# Side-chain changes in a nanobody designed against a dinitrogenase iron-molybdenum cofactor biosynthesis domain

The starting design was a 112-residue nanobody (VHH) modelled against one face of a dinitrogenase iron-molybdenum cofactor biosynthesis domain-containing protein from Prolixibacteraceae. All structures and binding outcomes described here were predicted by computer, and none was measured.

Target sequence: MNITFALALNNNGIFEKKHFGDTDKFAIYTYENQELSFKEELKNTFKTMDEVQEHGSKKKGSAIISFLKEKGVSVLVSKQFGRNIKMVNQHFVPVIIAENDHNIAVEVLQKHMNWFKDELQNRKENYMLFHIKNGILKMHVKKD

Starting nanobody: EVQLVESGGGLVQAGGSLRLSCVASGIDLSKHQLAWYRQPPGNERDWVATIYKSKTNYADSVKGRFTVSRDNAKNTLYLQMNSLEPEDTATYYCWDWNSHIWGQGTLVTVSS

Structure prediction before any mutation:
Amino acid sequence: MNITFALALNNNGIFEKKHFGDTDKFAIYTYENQELSFKEELKNTFKTMDEVQEHGSKKKGSAIISFLKEKGVSVLVSKQFGRNIKMVNQHFVPVIIAENDHNIAVEVLQKHMNWFKDELQNRKENYMLFHIKNGILKMHVKKD
Amino acid sequence: EVQLVESGGGLVQAGGSLRLSCVASGIDLSKHQLAWYRQPPGNERDWVATIYKSKTNYADSVKGRFTVSRDNAKNTLYLQMNSLEPEDTATYYCWDWNSHIWGQGTLVTVSS
Repeated sequence: MNITFALALNNNGIFEKKHFGDTDKFAIYTYENQELSFKEELKNTFKTMDEVQEHGSKKKGSAIISFLKEKGVSVLVSKQFGRNIKMVNQHFVPVIIAENDHNIAVEVLQKHMNWFKDELQNRKENYMLFHIKNGILKMHVKKD
Repeated sequence: EVQLVESGGGLVQAGGSLRLSCVASGIDLSKHQLAWYRQPPGNERDWVATIYKSKTNYADSVKGRFTVSRDNAKNTLYLQMNSLEPEDTATYYCWDWNSHIWGQGTLVTVSS
């Protein structure tokens, strides 16, 4: 099973502390043949889209989602997703990660790969939210 | 001491070619994930190309013009740059993902 991860990073190569829409770039990793490896890095050209109004924030989120879907992304890893979590989890497995260091985070993601495999096998939308801190916690994304 | 040292940069006219080299010392690159980045003057560092095993990937702006390769016997990463354009003007860095070490950079200037 091949899985593509997008990691929401700032220009210093650490996870963006703001929500995924404010990230500078996405580091793309692919899980193939039981190995998670770096593929490419994509600029977030949507970062500067106007978010002042609620419709602007949804438009920015939708644009990023479409962009990442075109790249084959299945799992989106960020410090937070903001108000767009309900949109994100319709397209990607959302992962909130406590680790700031990009390199250590990749090792942590590989350690928990079976959780992401199971989620992608059991669902095609409405993915559960994963929190990785000392271990991994799986939770429903609340409906409003 | 682990080092990556780029060379091969310089001044070239638009349409020309250059080959960049990145030689590693103190570390064996043969099984590593390697990349080229570039930083245009006054701008942020941009990803250019990745090589891992037999797989290569390129930024859209260089695809078809640039080729990344490596020589494991010489512990060296290469970037062949053809059909150079003024917007390719940048300092080029090699990056070893596995060790997270950057080279010092080599400047490429493409004149129109």

Residues are numbered sequentially along each chain, without an antibody numbering scheme. The nanobody lay along the target strand running from E35 to K43. Binder Q33 in CDR1 and T50, Y52, K53 and N57 in CDR2 met the stretch from E35 to K39, while K55 reached target E32. Framework residues Y37, D46 and W47 covered the strand from F38 to K43, and E44 touched target N11. In CDR3, W95 and W97 rested on target F38, W97 also met Y29 and V106, and H100 hydrogen-bonded to N103 in a helix.

Each variant was compared with the parent sequence, meaning the best design available at that point.

## 1. N57D

Binder N57, in CDR2, rested against target K39. Variant N57D was predicted to be strongly affinity-lowering, and no reliable binding arrangement emerged. An aspartate might have paired with the lysine, but target E40 and E41 lie just along the strand and may have made extra negative charge unwelcome.

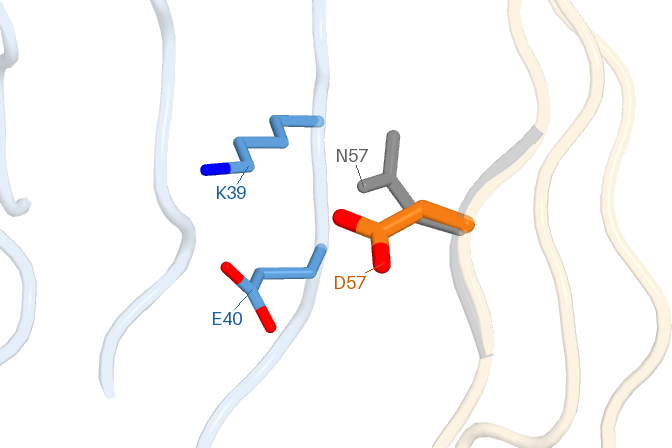
Binder N57D, overlaid on the parent pose, near target K39 and E40, with the old side chain gray, the new one orange and target residues blue. In every panel, a dashed line is a polar contact in that particular model; the text follows the consensus of the predictions, so the two can differ.

## 2. T50V and Y52E

In CDR2, T50 touched target F38 and hydrogen-bonded to the K39 backbone, while Y52 lay against E35 and S37 and hydrogen-bonded to E35. In the model, the double variant engaged the target far less strongly than the parent did, and its placement was uncertain. Valine lacks threonine's hydroxyl, and glutamate could be repelled by E35. Either change might have been responsible.

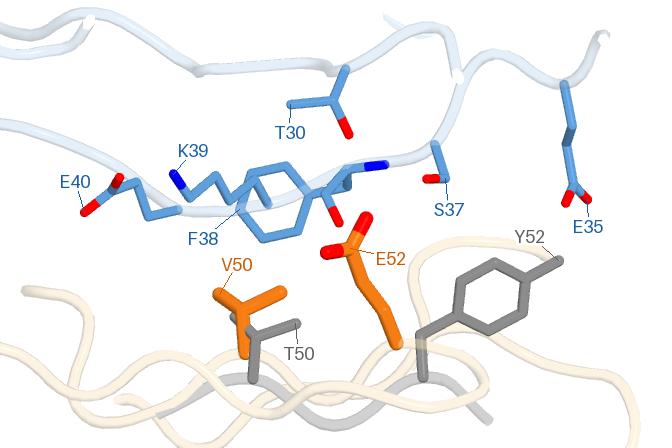
Binder T50V and Y52E, overlaid on the parent pose, with target E35 and S37 to E40.

## 3. T50Y

This change put an aromatic ring in place of the threonine that met target F38 and the K39 backbone. Predicted engagement waned sharply, and the nanobody could not be positioned with confidence. Although tyrosine can stack with phenylalanine, a site so close to the target backbone probably had too little room for it.

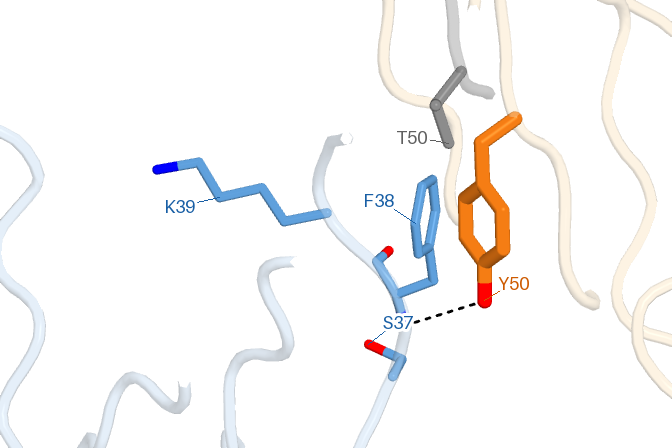
Binder T50Y beside target S37, F38 and K39.

## 4. Q33R and K53Y

Q33, in CDR1, touched target S37 and hydrogen-bonded to the F38 backbone. K53, in CDR2, formed a salt bridge with target E35. Under the two changes, computed affinity moved steeply downward, leaving no dependable pose. Tyrosine could not preserve the salt bridge, and arginine may have been too long for the backbone contact, but these effects were not separated.

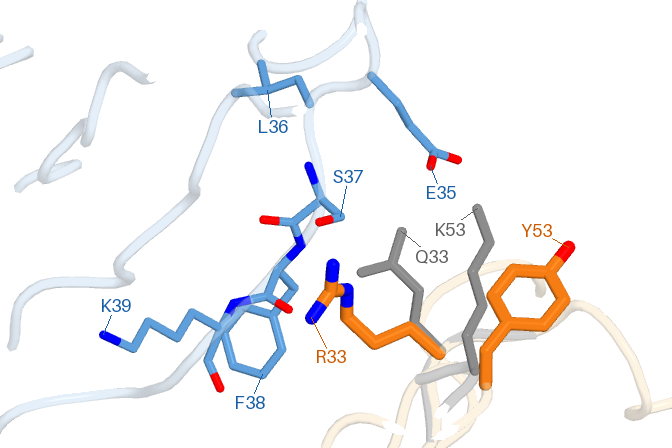
Binder Q33R and K53Y, overlaid on the parent pose, along target E35 to K39.

## 5. T50S

Serine kept the hydroxyl of T50 but removed a methyl group from the side chain facing target F38 and K39. Variant T50S was annotated as affinity-lowering in the prediction. S50 still touched F38 and hydrogen-bonded to the K39 backbone, so the contacts alone did not explain the decline. The smaller residue may have filled the space less well.

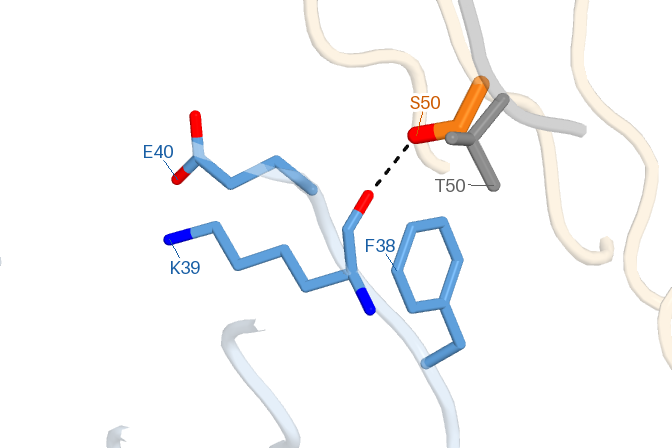
Binder T50S beside target F38, K39 and E40.

## 6. N57W

The small amide lying against target K39 was replaced with an indole. The N57W variant was predicted to engage the target much less strongly than the parent did, and it found no well-defined position. Tryptophan can interact favorably with lysine, but here its bulk may have held CDR2 away from the strand.

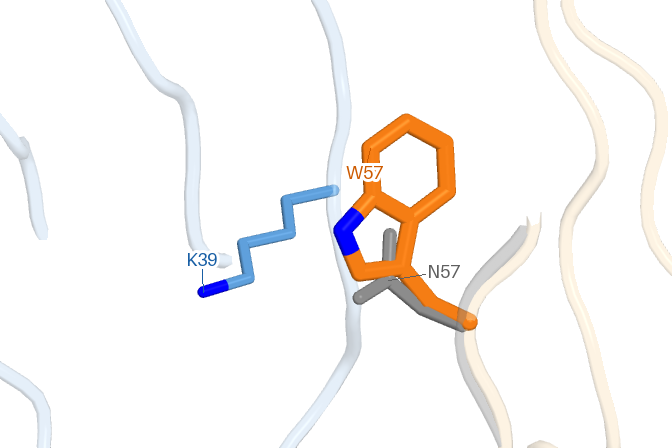
Binder N57W, overlaid on the parent pose, next to target K39.

## 7. K55Y

Binder K55, in CDR2, formed a salt bridge with target E32. Modelled engagement by the K55Y variant waned, and the arrangement of the complex became uncertain. Losing a flexible, positively charged side chain near an acidic residue was a plausible cause.

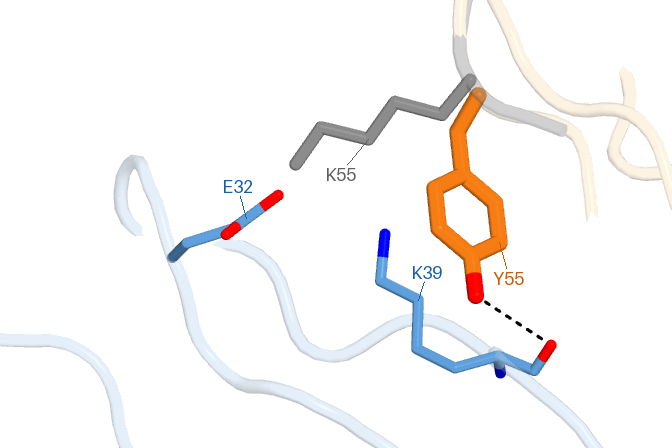
Binder K55Y with target E32 and K39.

## 8. Y52K and N57Y

Y52 contacted target E35 and S37, and N57 contacted K39. With both replaced, predicted affinity fell a long way, and no trustworthy pose was obtained. Lysine might have complemented E35, but any benefit was hidden in the pair. The ring at 57 may have crowded the strand, as suspected for tryptophan.

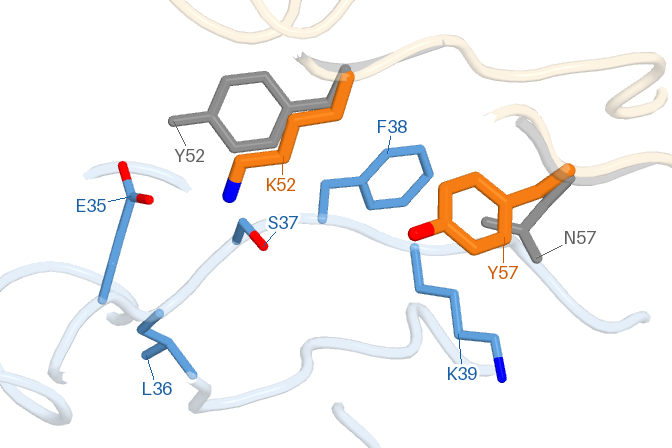
Binder Y52K and N57Y, overlaid on the parent pose, along target E35 to K39.

## 9. Y52Q

Glutamine replaced the ring that lay over target E35 and S37 and hydrogen-bonded to E35. Variant Y52Q was predicted to be affinity-enhancing and became the parent sequence.

Q52 itself made no consistent contact with the target, but the nanobody shifted. Binder Q33 left S37 and the F38 backbone to hydrogen-bond with Y29, while binder Y37 and K55 gained hydrogen bonds to K25 and S37, respectively. Binder E44 lost its contact with N11. The benefit therefore seemed indirect, with a slimmer neutral side chain perhaps letting the whole surface settle differently.

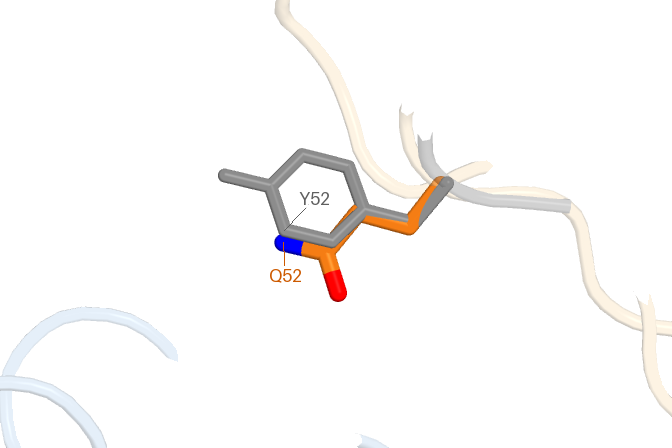
Binder Y52Q, with the old binder overlaid on the new pose and no target residue near enough to be drawn.

## 10. T50L and N57Y

In the shifted parent, T50 rested on target F38, while N57 touched F38 and K39 and hydrogen-bonded to the F38 backbone. The variant with leucine and tyrosine was computed to engage the target far less strongly than the parent did, without a credible pose. Both changes added bulk beside F38, so crowding was a likely cause, though neither could be blamed individually.

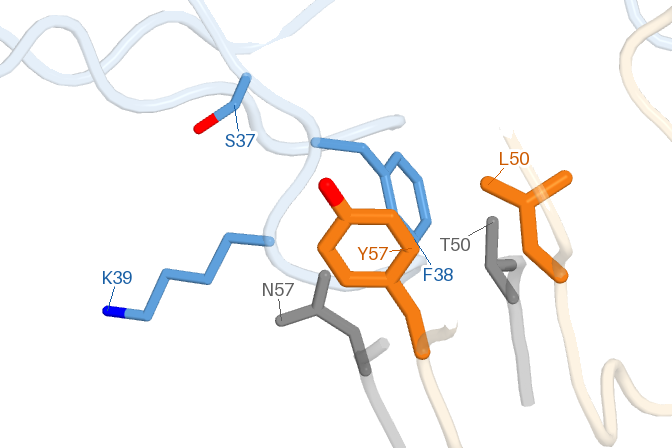
Binder T50L and N57Y beside target S37, F38 and K39.

## 11. T50D

Aspartate introduced a negative charge where T50 touched target F38. Predicted engagement dropped markedly, and the binding arrangement was unresolved. Because aspartate is compact, size was an unlikely explanation. Burying a carboxylate against a nonpolar ring, near the acidic end of the strand, was probably costly.

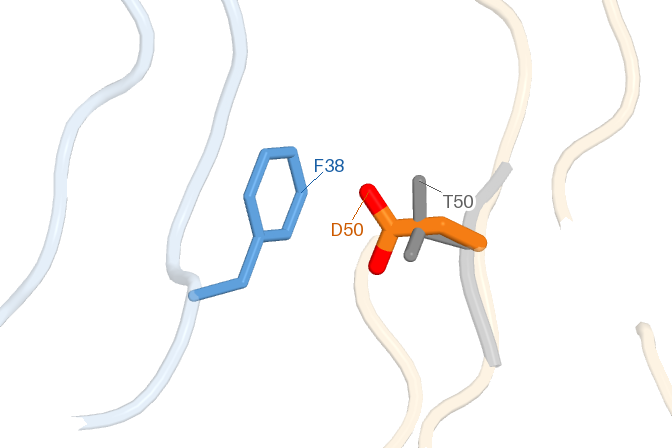
Binder T50D, overlaid on the parent pose, next to target F38.

## 12. K55Y

This change was revisited in the Y52Q parent, where K55 hydrogen-bonded to target S37. Computed affinity moved far downward, and again the nanobody had no reliable placement. Tyrosine had now fared poorly with lysine in two different roles, suggesting that the reach and flexibility of the amine mattered beyond any one salt bridge.

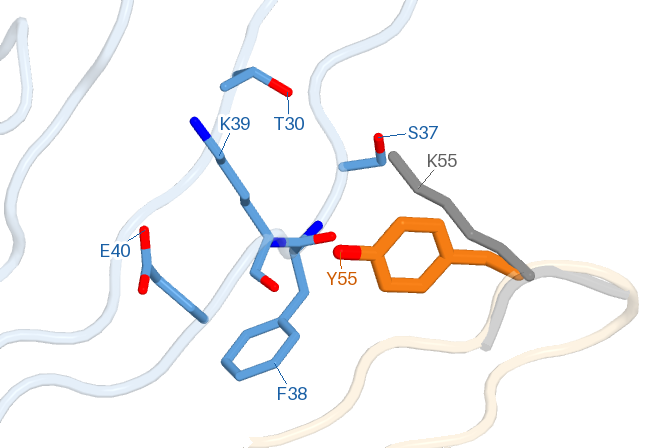
Binder K55Y, overlaid on the parent pose, with target T30 and S37 to E40.

## 13. T50M

Methionine offered a long, flexible, nonpolar side chain at the contact between T50 and target F38. Variant T50M was classed by the model as strongly affinity-lowering and gave no convincing pose. Together with T50Y, this suggested that the site could not accommodate large residues, even those chemically suited to phenylalanine.

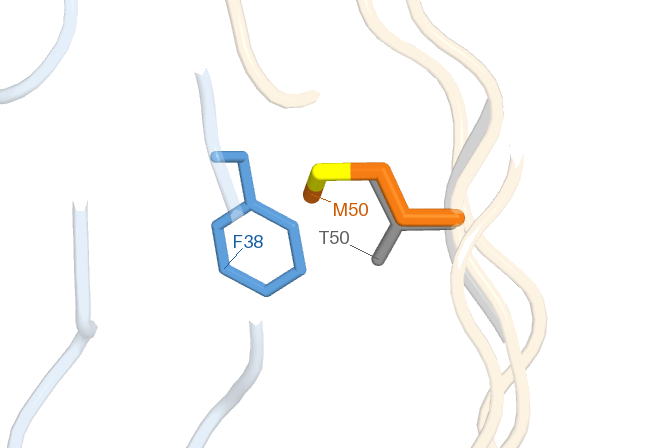
Binder T50M beside target F38.

## 14. Q33H and W97Y

Q33 hydrogen-bonded to target Y29. W97, in CDR3, lay against L9, G13 and H102, and its backbone hydrogen-bonded to N103. The double variant was predicted to engage the target less strongly than the parent did.

H33 touched F38 and hydrogen-bonded to N103. Y97 kept the H102 contact and hydrogen-bonded to E41, but no longer reached L9 or G13. Binder H100 also lost its bond to the N12 backbone. The new polar contacts may not have repaid the loss of the indole's broad surface, although neither change was tested alone.

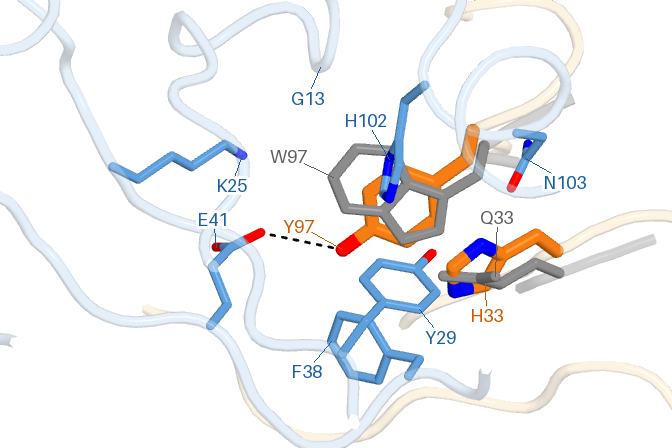
Binder Q33H and W97Y among target G13, K25, Y29, F38, E41, H102 and N103.

## 15. K55E and N98T

K55 hydrogen-bonded to target S37, whereas N98, in CDR3, only grazed D101 and N103. Modelled engagement by this variant waned greatly, and its position could not be established. Charge reversal near target E32 and E35 was a plausible cause, but an effect of N98T on the CDR3 loop could not be excluded.

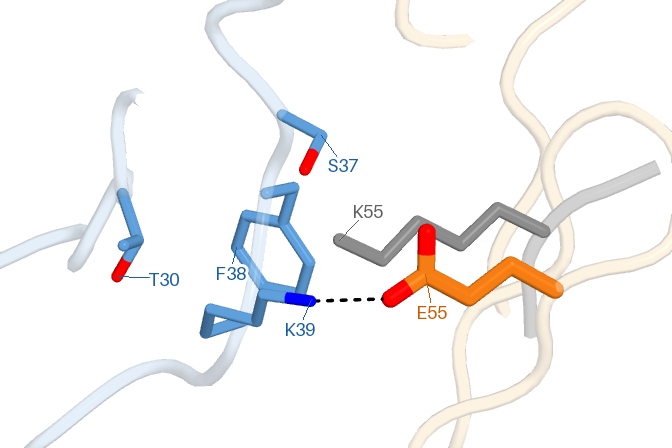
Binder K55E with target T30, S37, F38 and K39.

## 16. H100Y

H100, in CDR3, hydrogen-bonded to target D101 and the N12 backbone. Under H100Y, predicted affinity moved upward, and the change was carried forward alongside Y52Q.

Y100 lay against G13, I14 and D101 and hydrogen-bonded to D101 and the H102 backbone. Tyrosine probably suited this junction of loops and helix because its larger ring could cover nonpolar surface while the residue still met polar partners.

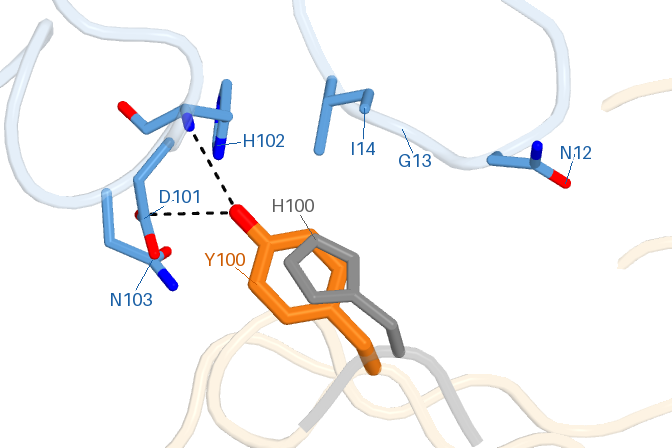
Binder H100Y among target N12 to I14 and D101 to N103.

## 17. T50N and N57T

T50 touched target F38, and N57 touched F38 and K39 while hydrogen-bonding to the F38 backbone. Exchanging the two residues was predicted to be affinity-enhancing, and this variant became the parent sequence.

N50 kept the F38 contact, and T57 rested on K39 and hydrogen-bonded to its backbone. Elsewhere in the binder, Q52 gained a hydrogen bond to the F38 backbone, K55 settled against S37, and W97 reached F38. Two compact, neutral polar residues apparently allowed a closer fit along the strand, but the gain could be credited only to the pair.

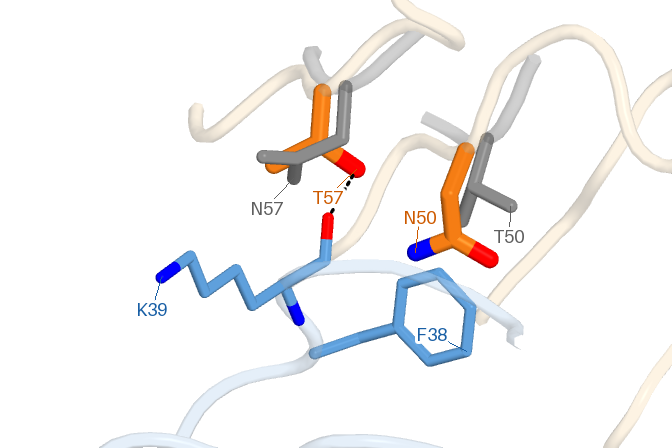
Binder T50N and N57T beside target F38 and K39.

## 18. Y100A

In the parent, Y100 covered target G13, I14 and D101 and hydrogen-bonded to D101, N103 and the H102 backbone. The alanine variant was expected to engage the target far less strongly than the parent did.

A100 made no lasting contact. Binder W95 gained a contact with N12, but E44 lost its salt bridge with K43, and the W97 backbone lost its hydrogen bond to N103. The tyrosine therefore appeared to anchor CDR3 and help hold the wider interface in place.

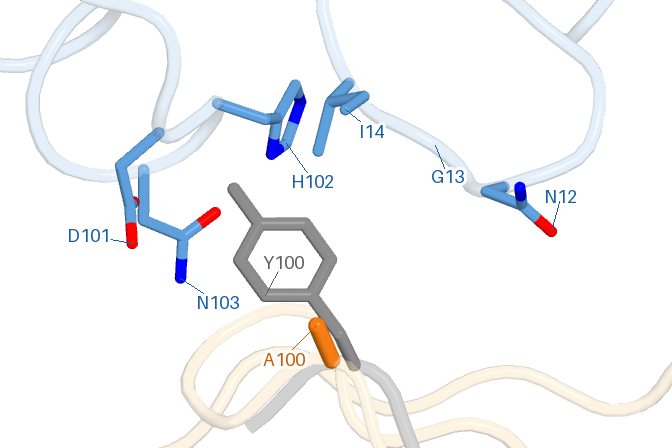
Binder Y100A among target N12 to I14 and D101 to N103.

## The resulting design

The best design was variant 17, which carried T50N, Y52Q, N57T and H100Y. It was predicted to bind far better than the starting nanobody, and its interface was modelled with confidence.

Final nanobody: EVQLVESGGGLVQAGGSLRLSCVASGIDLSKHQLAWYRQPPGNERDWVANIQKSKTTYADSVKGRFTVSRDNAKNTLYLQMNSLEPEDTATYYCWDWNSYIWGQGTLVTVSS

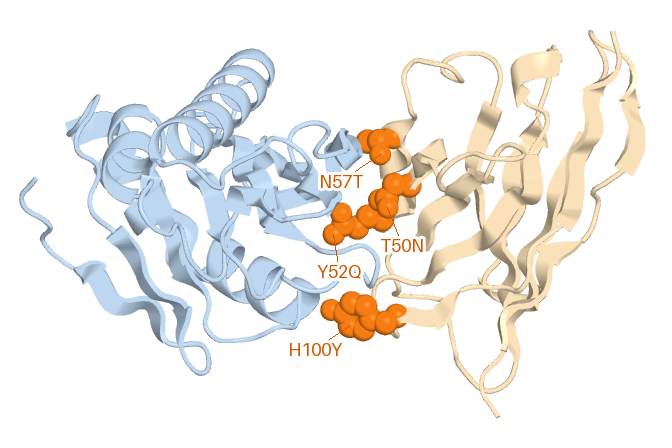
The final complex, with the target pale blue, the binder pale orange and side chains that differ from the start as orange spheres.

## What the predictions favor against this target

The predictions favored a binder that spans two patches. The first was the target strand from E35 to K43, centered on F38. Here, compact neutral polar residues suited binder positions 50 and 57, with N50 and T57 the best pair tried. Glutamine was preferred to tyrosine at 52 and eventually bonded to the F38 backbone. Lysines at 53 and 55 served target E35 and S37, although only K55 was tested alone. Framework Y37, E44, D46 and W47 covered the far end of the strand but were never varied.

The second patch comprised target L9, G13, I14 and D101 to N103, and it favored large aromatic residues in CDR3. Tyrosine at 100 had the clearest support, outperforming both histidine and alanine in the predictions. W97 linked this patch to F38, and Q33 bonded to nearby Y29. Replacing those two together was unfavorable.

The predictions argued against bulky or acidic residues at 50 and 57, shrinking 50 to serine, giving up the lysine at 55, and removing the ring at 100. Overall, they placed small polar side chains against the strand backbone and large rings where the target's loops meet its helix.